A glutamine on one of the target's helices holds the middle of this site: the starting binder's longest loop gathers around it, mostly through hydrogen bonds. The target is a DUF3848 domain-containing protein from Lachnospiraceae, and the binder is a nanobody, which reaches it through three variable loops, CDR1 to CDR3. No binding was measured for this document; every structure and every outcome in it was computed by a model.

Target sequence: MEEKNPMEEKIKELYESISFLGFNATYSRNNTYVENCRELVPKIQEFAQWFLTNITGLEEGIYQNLADILRDCETALREHDNVLMMDALEQGIAGYLEMFLSEEYFREKEKVYVGKAKEQES

Starting binder sequence: DVQLVESGGGLVQAGGSLRVSCAASGRTSSILIMGWFRQAPGKEREFVAAIVSLGDRTYYADSVKGRFTISRDSAKNTVYLQMNSLKPEDTAVYYCAADGRILGRSGIIGTKYNYWGQGTQVTVSS

Co-folded model of the target and the binder:
Amino acid sequence: MEEKNPMEEKIKELYESISFLGFNATYSRNNTYVENCRELVPKIQEFAQWFLTNITGLEEGIYQNLADILRDCETALREHDNVLMMDALEQGIAGYLEMFLSEEYFREKEKVYVGKAKEQES
Amino acid sequence: DVQLVESGGGLVQAGGSLRVSCAASGRTSSILIMGWFRQAPGKEREFVAAIVSLGDRTYYADSVKGRFTISRDSAKNTVYLQMNSLKPEDTAVYYCAADGRILGRSGIIGTKYNYWGQGTQVTVSS
Repeated sequence: MEEKNPMEEKIKELYESISFLGFNATYSRNNTYVENCRELVPKIQEFAQWFLTNITGLEEGIYQNLADILRDCETALREHDNVLMMDALEQGIAGYLEMFLSEEYFREKEKVYVGKAKEQES
Repeated sequence: DVQLVESGGGLVQAGGSLRVSCAASGRTSSILIMGWFRQAPGKEREFVAAIVSLGDRTYYADSVKGRFTISRDSAKNTVYLQMNSLKPEDTAVYYCAADGRILGRSGIIGTKYNYWGQGTQVTVSS
């Protein structure tokens, strides 16, 4: 029987969406990061709820840090703080999502990223 | 807050081994990641290795992978960097860094850590 974590595909999709927003913000140099994150908010909430429900037995600081990140997301939305939101997603949420991504996934992503970097250098 | 003190640096022959340590004090229960960076004369500070409280996951720069091992003591206040098969290009000041956040891969290799030690000199002679 094939055992698939139902959240695995959602985790990959969310991680890639966060990566894309970071790339777009850097490339286009626009000040709309928070607005571009709006559709991700429900997905972030779903992941966080799944994590808190299903991933038990870790150090209390791990759960508190996730709570702090979610609070930072709320603050960034309320105050339209692009820098705070970018840090919360690209460093914070991404760090938790990476727990559930394999080394094979990252090797595949490195191949794609190197290809894009070569195109920009030319 | 958090204070980091490195120790164990010194002079070692190429091919040799050395272990450096970083002791954290203060509000250490808030630390979720500890790592090592290094800076050679005339170069920018570069990532070496890190260990994250989340499952004790470890990360290494490609230049040290297979030669260096990062570990943490059971009390979680001290991190170690075991450096084997040392080369002259490993000569640098080695800095301990720590942060109270879980960081993604790009943050782990960057210099955004909130706490830094004073550094310990490692010199590898030929």

Residues are numbered sequentially along each chain, not by an antibody scheme. The glutamine is the target's Q91. In the starting model, the binder's G104 and G107 met it through their backbones and S106 through its side chain. Around Q91 the target offered greasy surface (L58, I62, Y96, M99, F106) and acids (D87, E98, E103). The binder's L32 in CDR1 and L54 in CDR2 covered part of the greasy area. In CDR3, I102 lay against G95 and Y96, R105 paired with E103, and K112 paired with D87. This design was the first incumbent.

## Round 1: R101F

It was R101F whose consequences for binding were examined first: predicted binding worsened by a wide margin, and the starting design remained the incumbent. R101, in the binder's CDR3, had only grazed the target's N65. With F101 the model could not settle on a dependable placement, so its new contacts cannot be read. The substitution removed a positive charge from a loop facing a target with several acids nearby, which may be part of the reason.

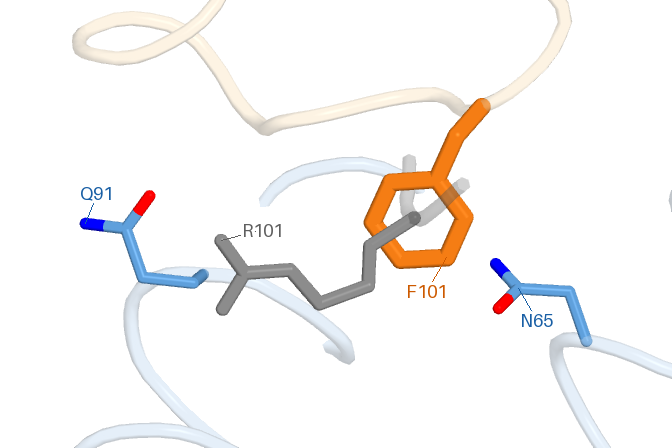
R101F in the binder's CDR3, old side chain gray and new one orange, with the target's N65 and Q91 in blue. Each close-up shows one of several predicted models, with close polar atoms joined by dashes; the text follows the consensus of the predictions, so the two can differ.

## Round 2: L54R + R57S + I102V

Set against the incumbent, the L54R + R57S + I102V variant was a far weaker binder by prediction, and it was not carried forward. L54 had rested on the target's L58, I62 and M99; R57, also in CDR2, had only brushed the target; I102 had covered G95 and Y96 while its backbone hydrogen-bonded to N65. No reliable arrangement emerged for the new side chains. A charged arginine is an awkward partner for the greasy patch under position 54, a likely contributor, but the three substitutions cannot be separated.

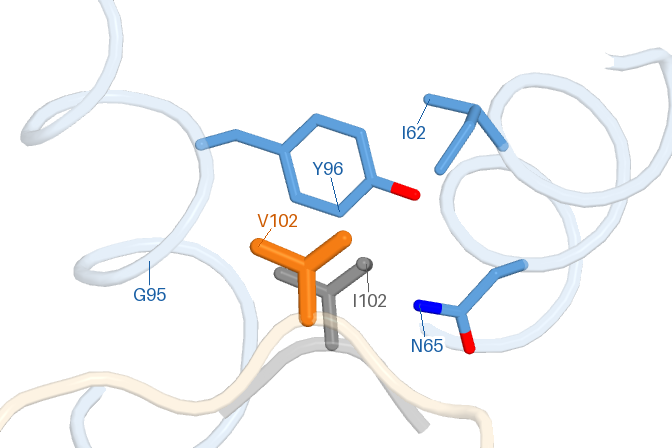
I102V in the binder's CDR3, with the target's I62, N65, G95 and Y96.

## Round 3: I102F + L103I + G104S

When I102F + L103I + G104S was modeled, the complex with the target was stabilized, and this variant became the incumbent. The CDR3 contacts were redistributed. F102 settled against the target's D87, Q91 and G92, while I103 took over G95 and Y96, which I102 had covered before. G104 gave up its backbone hydrogen bond with Q91, and S104 lay against that same residue instead. Elsewhere, the binder's R72 formed a salt bridge with E59, and R101 formed one with D72 while its backbone hydrogen-bonded to N65. The broader contact surface of the aromatic ring may have helped, though the gain belongs to the set.

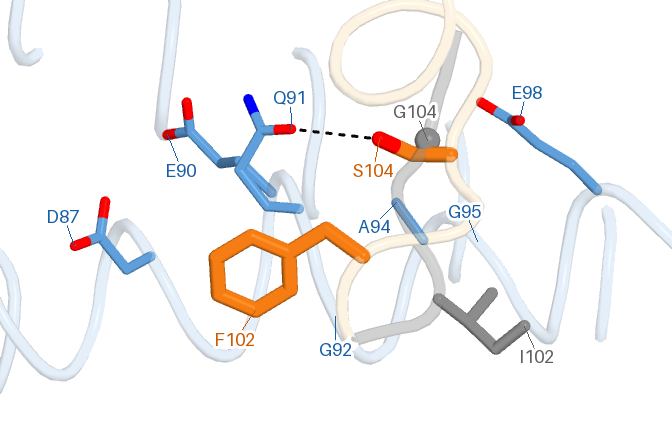
I102F and G104S in the binder's CDR3, with the target's D87, E90, Q91, G92, A94, G95 and E98.

## Round 4: L32Q

If L32Q were tested, the prediction is that it would come out behind the incumbent, which therefore stayed in place. L32, in CDR1, had been nestled against the target's G61, I62 and N65; Q32 made only slight contact with them. S104 gained hydrogen bonds to the backbones of E90 and Q91, but the salt bridge between R72 and E59 disappeared. Replacing a greasy side chain with a polar one beside I62 probably cost some hydrophobic contact.

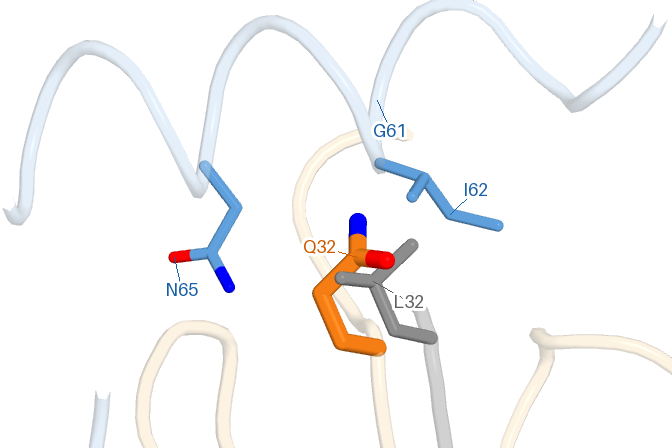
L32Q in the binder's CDR1, with the target's G61, I62 and N65.

## Round 5: S104G

The S104G variant would presumably show weaker binding than the incumbent, according to the model, and S104 was retained. This substitution restored the starting residue at one CDR3 position while leaving F102 and I103 alone. S104 had sat firmly against the target's Q91; G104 made only light contact with Q91, G95 and E98. Glycine has no side chain to offer the glutamine, which is the simplest inference for the loss.

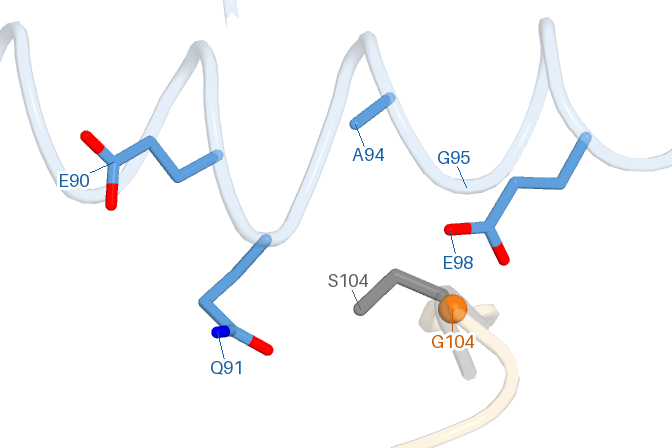
S104G in the binder's CDR3, with the target's E90, Q91, A94, G95 and E98.

## Round 6: G100T + G107A

The comment attached to G100T + G107A was that the pair seemed to help binding, with a large predicted gain, and it became the incumbent. The contacts do not explain why. T100 grazed the target's N65 much as G100 had, and A107 touched Q91 as lightly as G107. L32 even lost its contact with G61 and I62, and R101 its salt bridge with D72. Both substitutions replaced glycine, so a less flexible CDR3 is a possible reason, but neither was modeled alone.

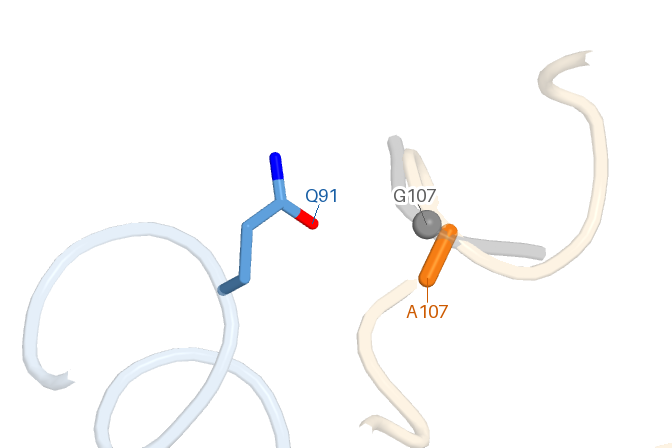
G107A in the binder's CDR3, with the target's Q91.

## Round 7: L54I + F102N

It was L54I + F102N whose consequences came next: predicted binding worsened greatly, and the incumbent was unchanged. I54 kept the target's I62 and M99 and added L58, so CDR2 showed no obvious loss. N102 was left merely skimming Q91, where F102 had also covered D87 and G92. The binder shifted, bringing L32 and S53 onto I62 and pairing the backbones of S29 and G61. The small polar side chain probably could not replace the ring's contact surface, although the two effects remain entangled.

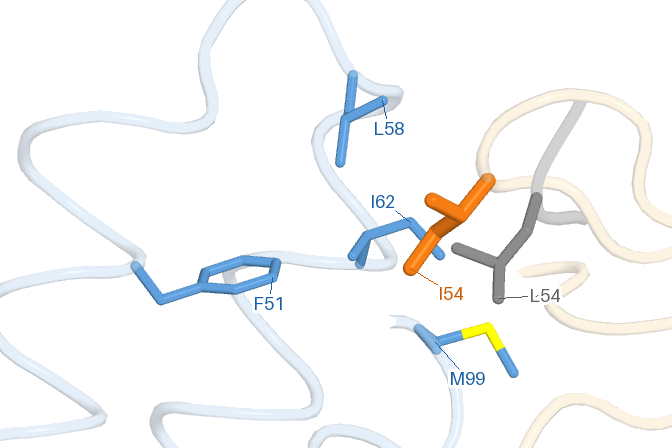
L54I in the binder's CDR2, with the target's F51, L58, I62 and M99.

## Round 8: S53L + F102K + I103W

The S53L + F102K + I103W variant, compared with the incumbent, was predicted to be a far weaker binder and was set aside. S53 had made glancing contact with the target's E59 and I62, F102 had covered D87, Q91 and G92, and I103 had lain on G95 and Y96. The model gave no trustworthy position for any replacement. K102 might have been expected to suit the acidic D87, but charge alone did not rescue the combination, and nothing here shows which substitution did the most harm.

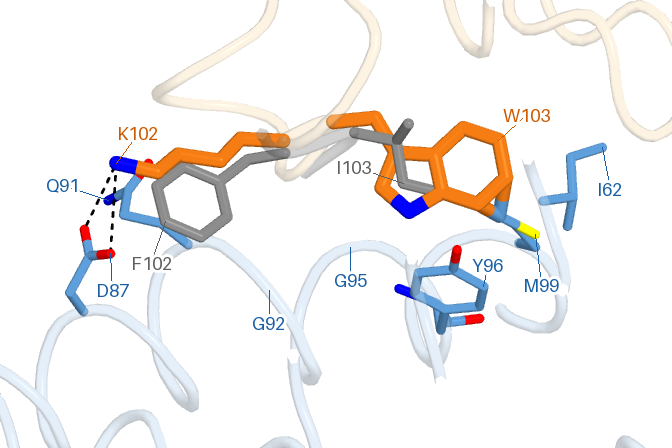
F102K and I103W in the binder's CDR3, with the target's I62, D87, Q91, G92, G95, Y96 and M99.

## Round 9: L32Q

When L32Q was modeled again, now on the improved incumbent, the complex with the target was destabilized, and L32 stayed. The contacts did not foretell this. L32 now touched only the target's N65, while Q32 kept that contact and its side chain hydrogen-bonded to the backbone of G61. L54 also reached Y96, and R101 regained its salt bridge with D72. Extra contacts did not bring a better prediction, and the reason is not visible in them.

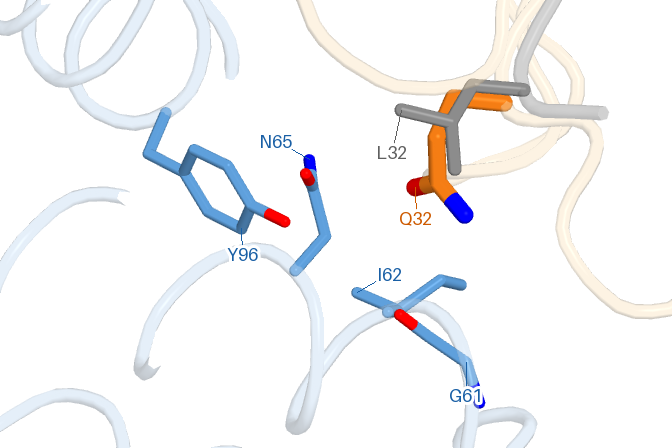
L32Q in the binder's CDR1 on the later design, with the target's G61, I62, N65 and Y96.

## Round 10: L32V + L54F + F102L

If L32V + L54F + F102L were tested, it should come out far behind the incumbent, by the model's reckoning; none of the three was kept. V32 reached the target's G61 and I62 but gave up N65. F54 spread over I55, L58, M99 and F100 but lost I62. L102 kept no lasting hold on the target, whereas F102 had covered D87, Q91 and G92. That loss is the clearest candidate for the harm, though the bundle does not prove it.

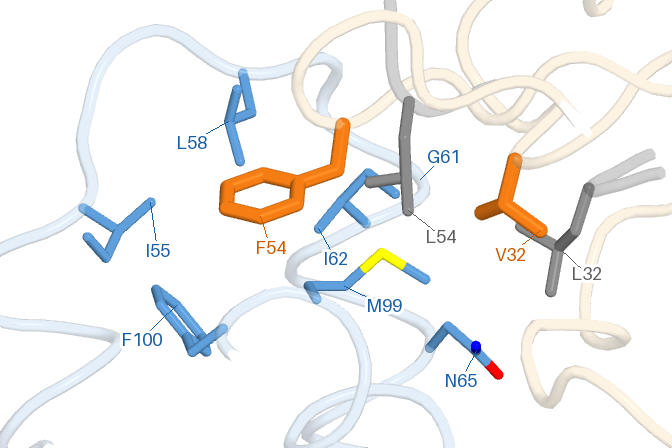
L32V and L54F in the binder's CDR1 and CDR2, with the target's I55, L58, G61, I62, N65, M99 and F100.

## Round 11: S53G + F102W + S104D

The S53G + F102W + S104D variant would presumably show much weaker binding than the incumbent, the model indicated, so the incumbent held. The binder adopted a different placement. W102 left D87, Q91 and G92 for M99, and its side chain hydrogen-bonded to the backbone of G95. D104 lost the hydrogen bond and close contact that S104 had made with Q91, and G53 only brushed M99. A negative charge at 104, near the target's acids, may have been unfavorable, but the three effects are mixed.

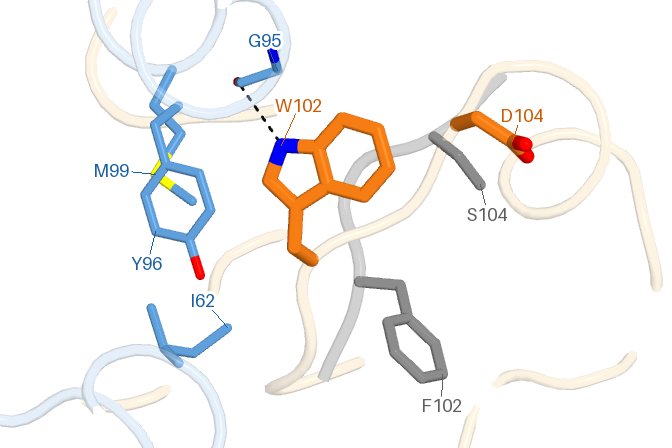
F102W and S104D in the binder's CDR3, with the old binder laid onto the new pose and the target's I62, G95, Y96 and M99.

## Round 12: R105T

The comment attached to R105T was that it seemed to hurt binding, in the model's estimate, and R105 was kept. R105 had formed a salt bridge with the target's E103, lain against E98 and F106, and hydrogen-bonded to E98 through its backbone. T105 kept that backbone bond and added a side-chain one to E98, but lost E103 and F106. The binder also shifted, and L54 came away from I62. Threonine is shorter and uncharged, so the lost salt bridge is a reasonable explanation.

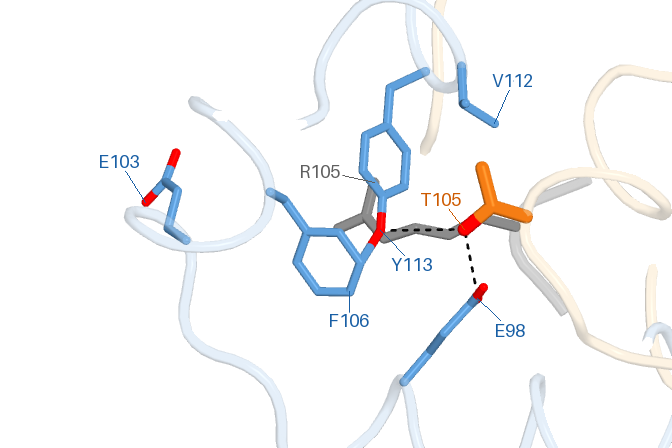
R105T in the binder's CDR3, with the target's E98, E103, F106, V112 and Y113.

## Round 13: L54F

It was L54F, this time alone, whose consequences were examined: predicted binding improved, and the variant became the incumbent. L54 had rested on the target's I62 and M99; F54 kept both and extended to F51, L58 and F100. R57 now lay against M99, and I103 added I62 and M99 to its contacts. A larger aromatic side chain suits this greasy pocket, which plausibly accounts for the gain.

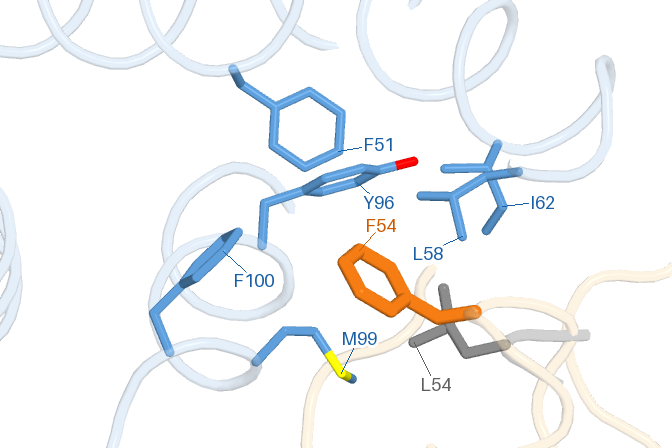
L54F in the binder's CDR2, with the target's F51, L58, I62, Y96, M99 and F100.

## Round 14: F102I + I103L + A107G

The F102I + I103L + A107G variant, set against the incumbent, was a far weaker binder in the model's view and was dropped. It returned three CDR3 positions to their starting residues. I102 moved to the target's G95, Y96 and M99, with a backbone hydrogen bond to N65, while L103 merely skimmed Q91 and G95. G107 regained its backbone hydrogen bond to Q91, L32 regained G61 and I62, and S53 hydrogen-bonded to E59. F54, however, lost F51, I62 and F100. The weakened greasy contacts may explain the result, but the substitutions cannot be ranked.

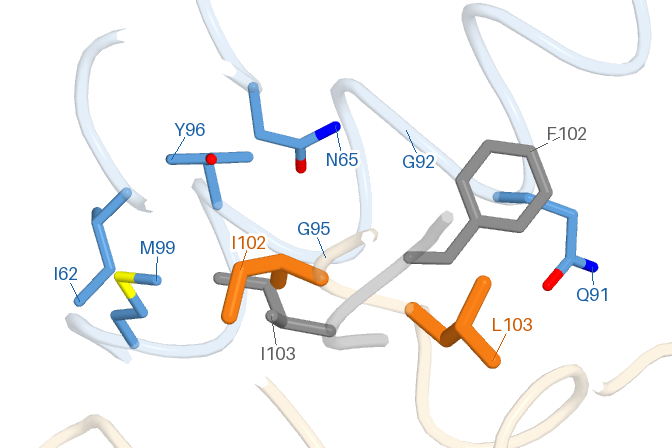
F102I and I103L in the binder's CDR3, with the target's I62, N65, Q91, G92, G95, Y96 and M99.

## Round 15: R101Y + F54W + S104I

When R101Y + F54W + S104I was modeled, the predicted complex was strongly destabilized, and the incumbent stood. F54 had filled the patch formed by the target's F51, L58, I62, M99 and F100; R101 had hydrogen-bonded to N65 through its backbone; S104 had hydrogen-bonded to Q91. No replacement settled into a dependable position. Isoleucine cannot make the side-chain hydrogen bond that serine made, one likely cost among several that cannot be separated.

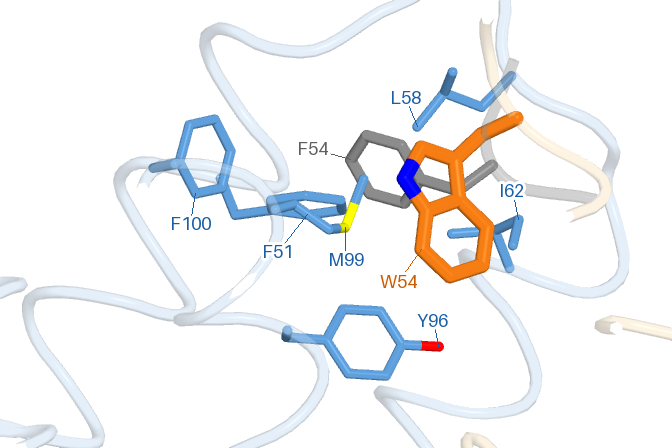
F54W in the binder's CDR2, with the target's F51, L58, I62, Y96, M99 and F100.

## What this target wants from a binder

The best design overall was the L54F variant from round 13, which also carried G100T, I102F, L103I, G104S and G107A. It was predicted to bind far better than the starting design.

Final binder sequence: DVQLVESGGGLVQAGGSLRVSCAASGRTSSILIMGWFRQAPGKEREFVAAIVSFGDRTYYADSVKGRFTISRDSAKNTVYLQMNSLKPEDTAVYYCAADTRFISRSAIIGTKYNYWGQGTQVTVSS

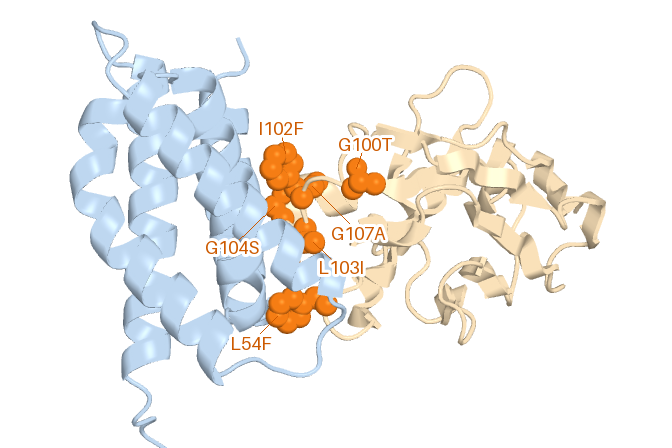
The whole final complex, target pale blue and binder pale orange, with side chains that differ from the start shown as orange spheres.

The predictions favor a large aromatic side chain at binder position 54, facing the target's F51, L58, I62, M99 and F100. Phenylalanine beat leucine there when tried alone. Arginine, isoleucine and tryptophan appeared only in losing combinations, so they are doubtful rather than excluded.

At 102, phenylalanine lay along D87, Q91 and G92. Every later replacement, whether asparagine, lysine, leucine, tryptophan or isoleucine, came with a large predicted loss, but always beside other substitutions. Isoleucine at 103 complemented it by covering I62, G95, Y96 and M99; tryptophan and leucine there fared badly in company.

Q91 favors a small polar partner at 104. Serine beat glycine in a direct comparison, while aspartate and isoleucine failed only within combinations. Arginine at 105 is worth keeping for E103, since threonine alone weakened the prediction. Arginine at 101 also looks valuable: phenylalanine alone was much worse, and tyrosine was in a losing set. Leucine at 32 outperformed glutamine on two different backgrounds, even when glutamine appeared to make more contacts.

Threonine at 100 and alanine at 107 are best kept together, because their large predicted benefit arrived as a pair and has no clear explanation in the contacts. Near E59, the binder's R72 and K76 supply favorable positive charge, while D56 sits close with the same negative charge as E59. Replacing D56 is an untested idea, not a finding.

Overall, the predictions favor broad greasy contact around I62 and M99, a small polar group at Q91, and positive charge near the acids. They advise against disturbing several of these positions at once.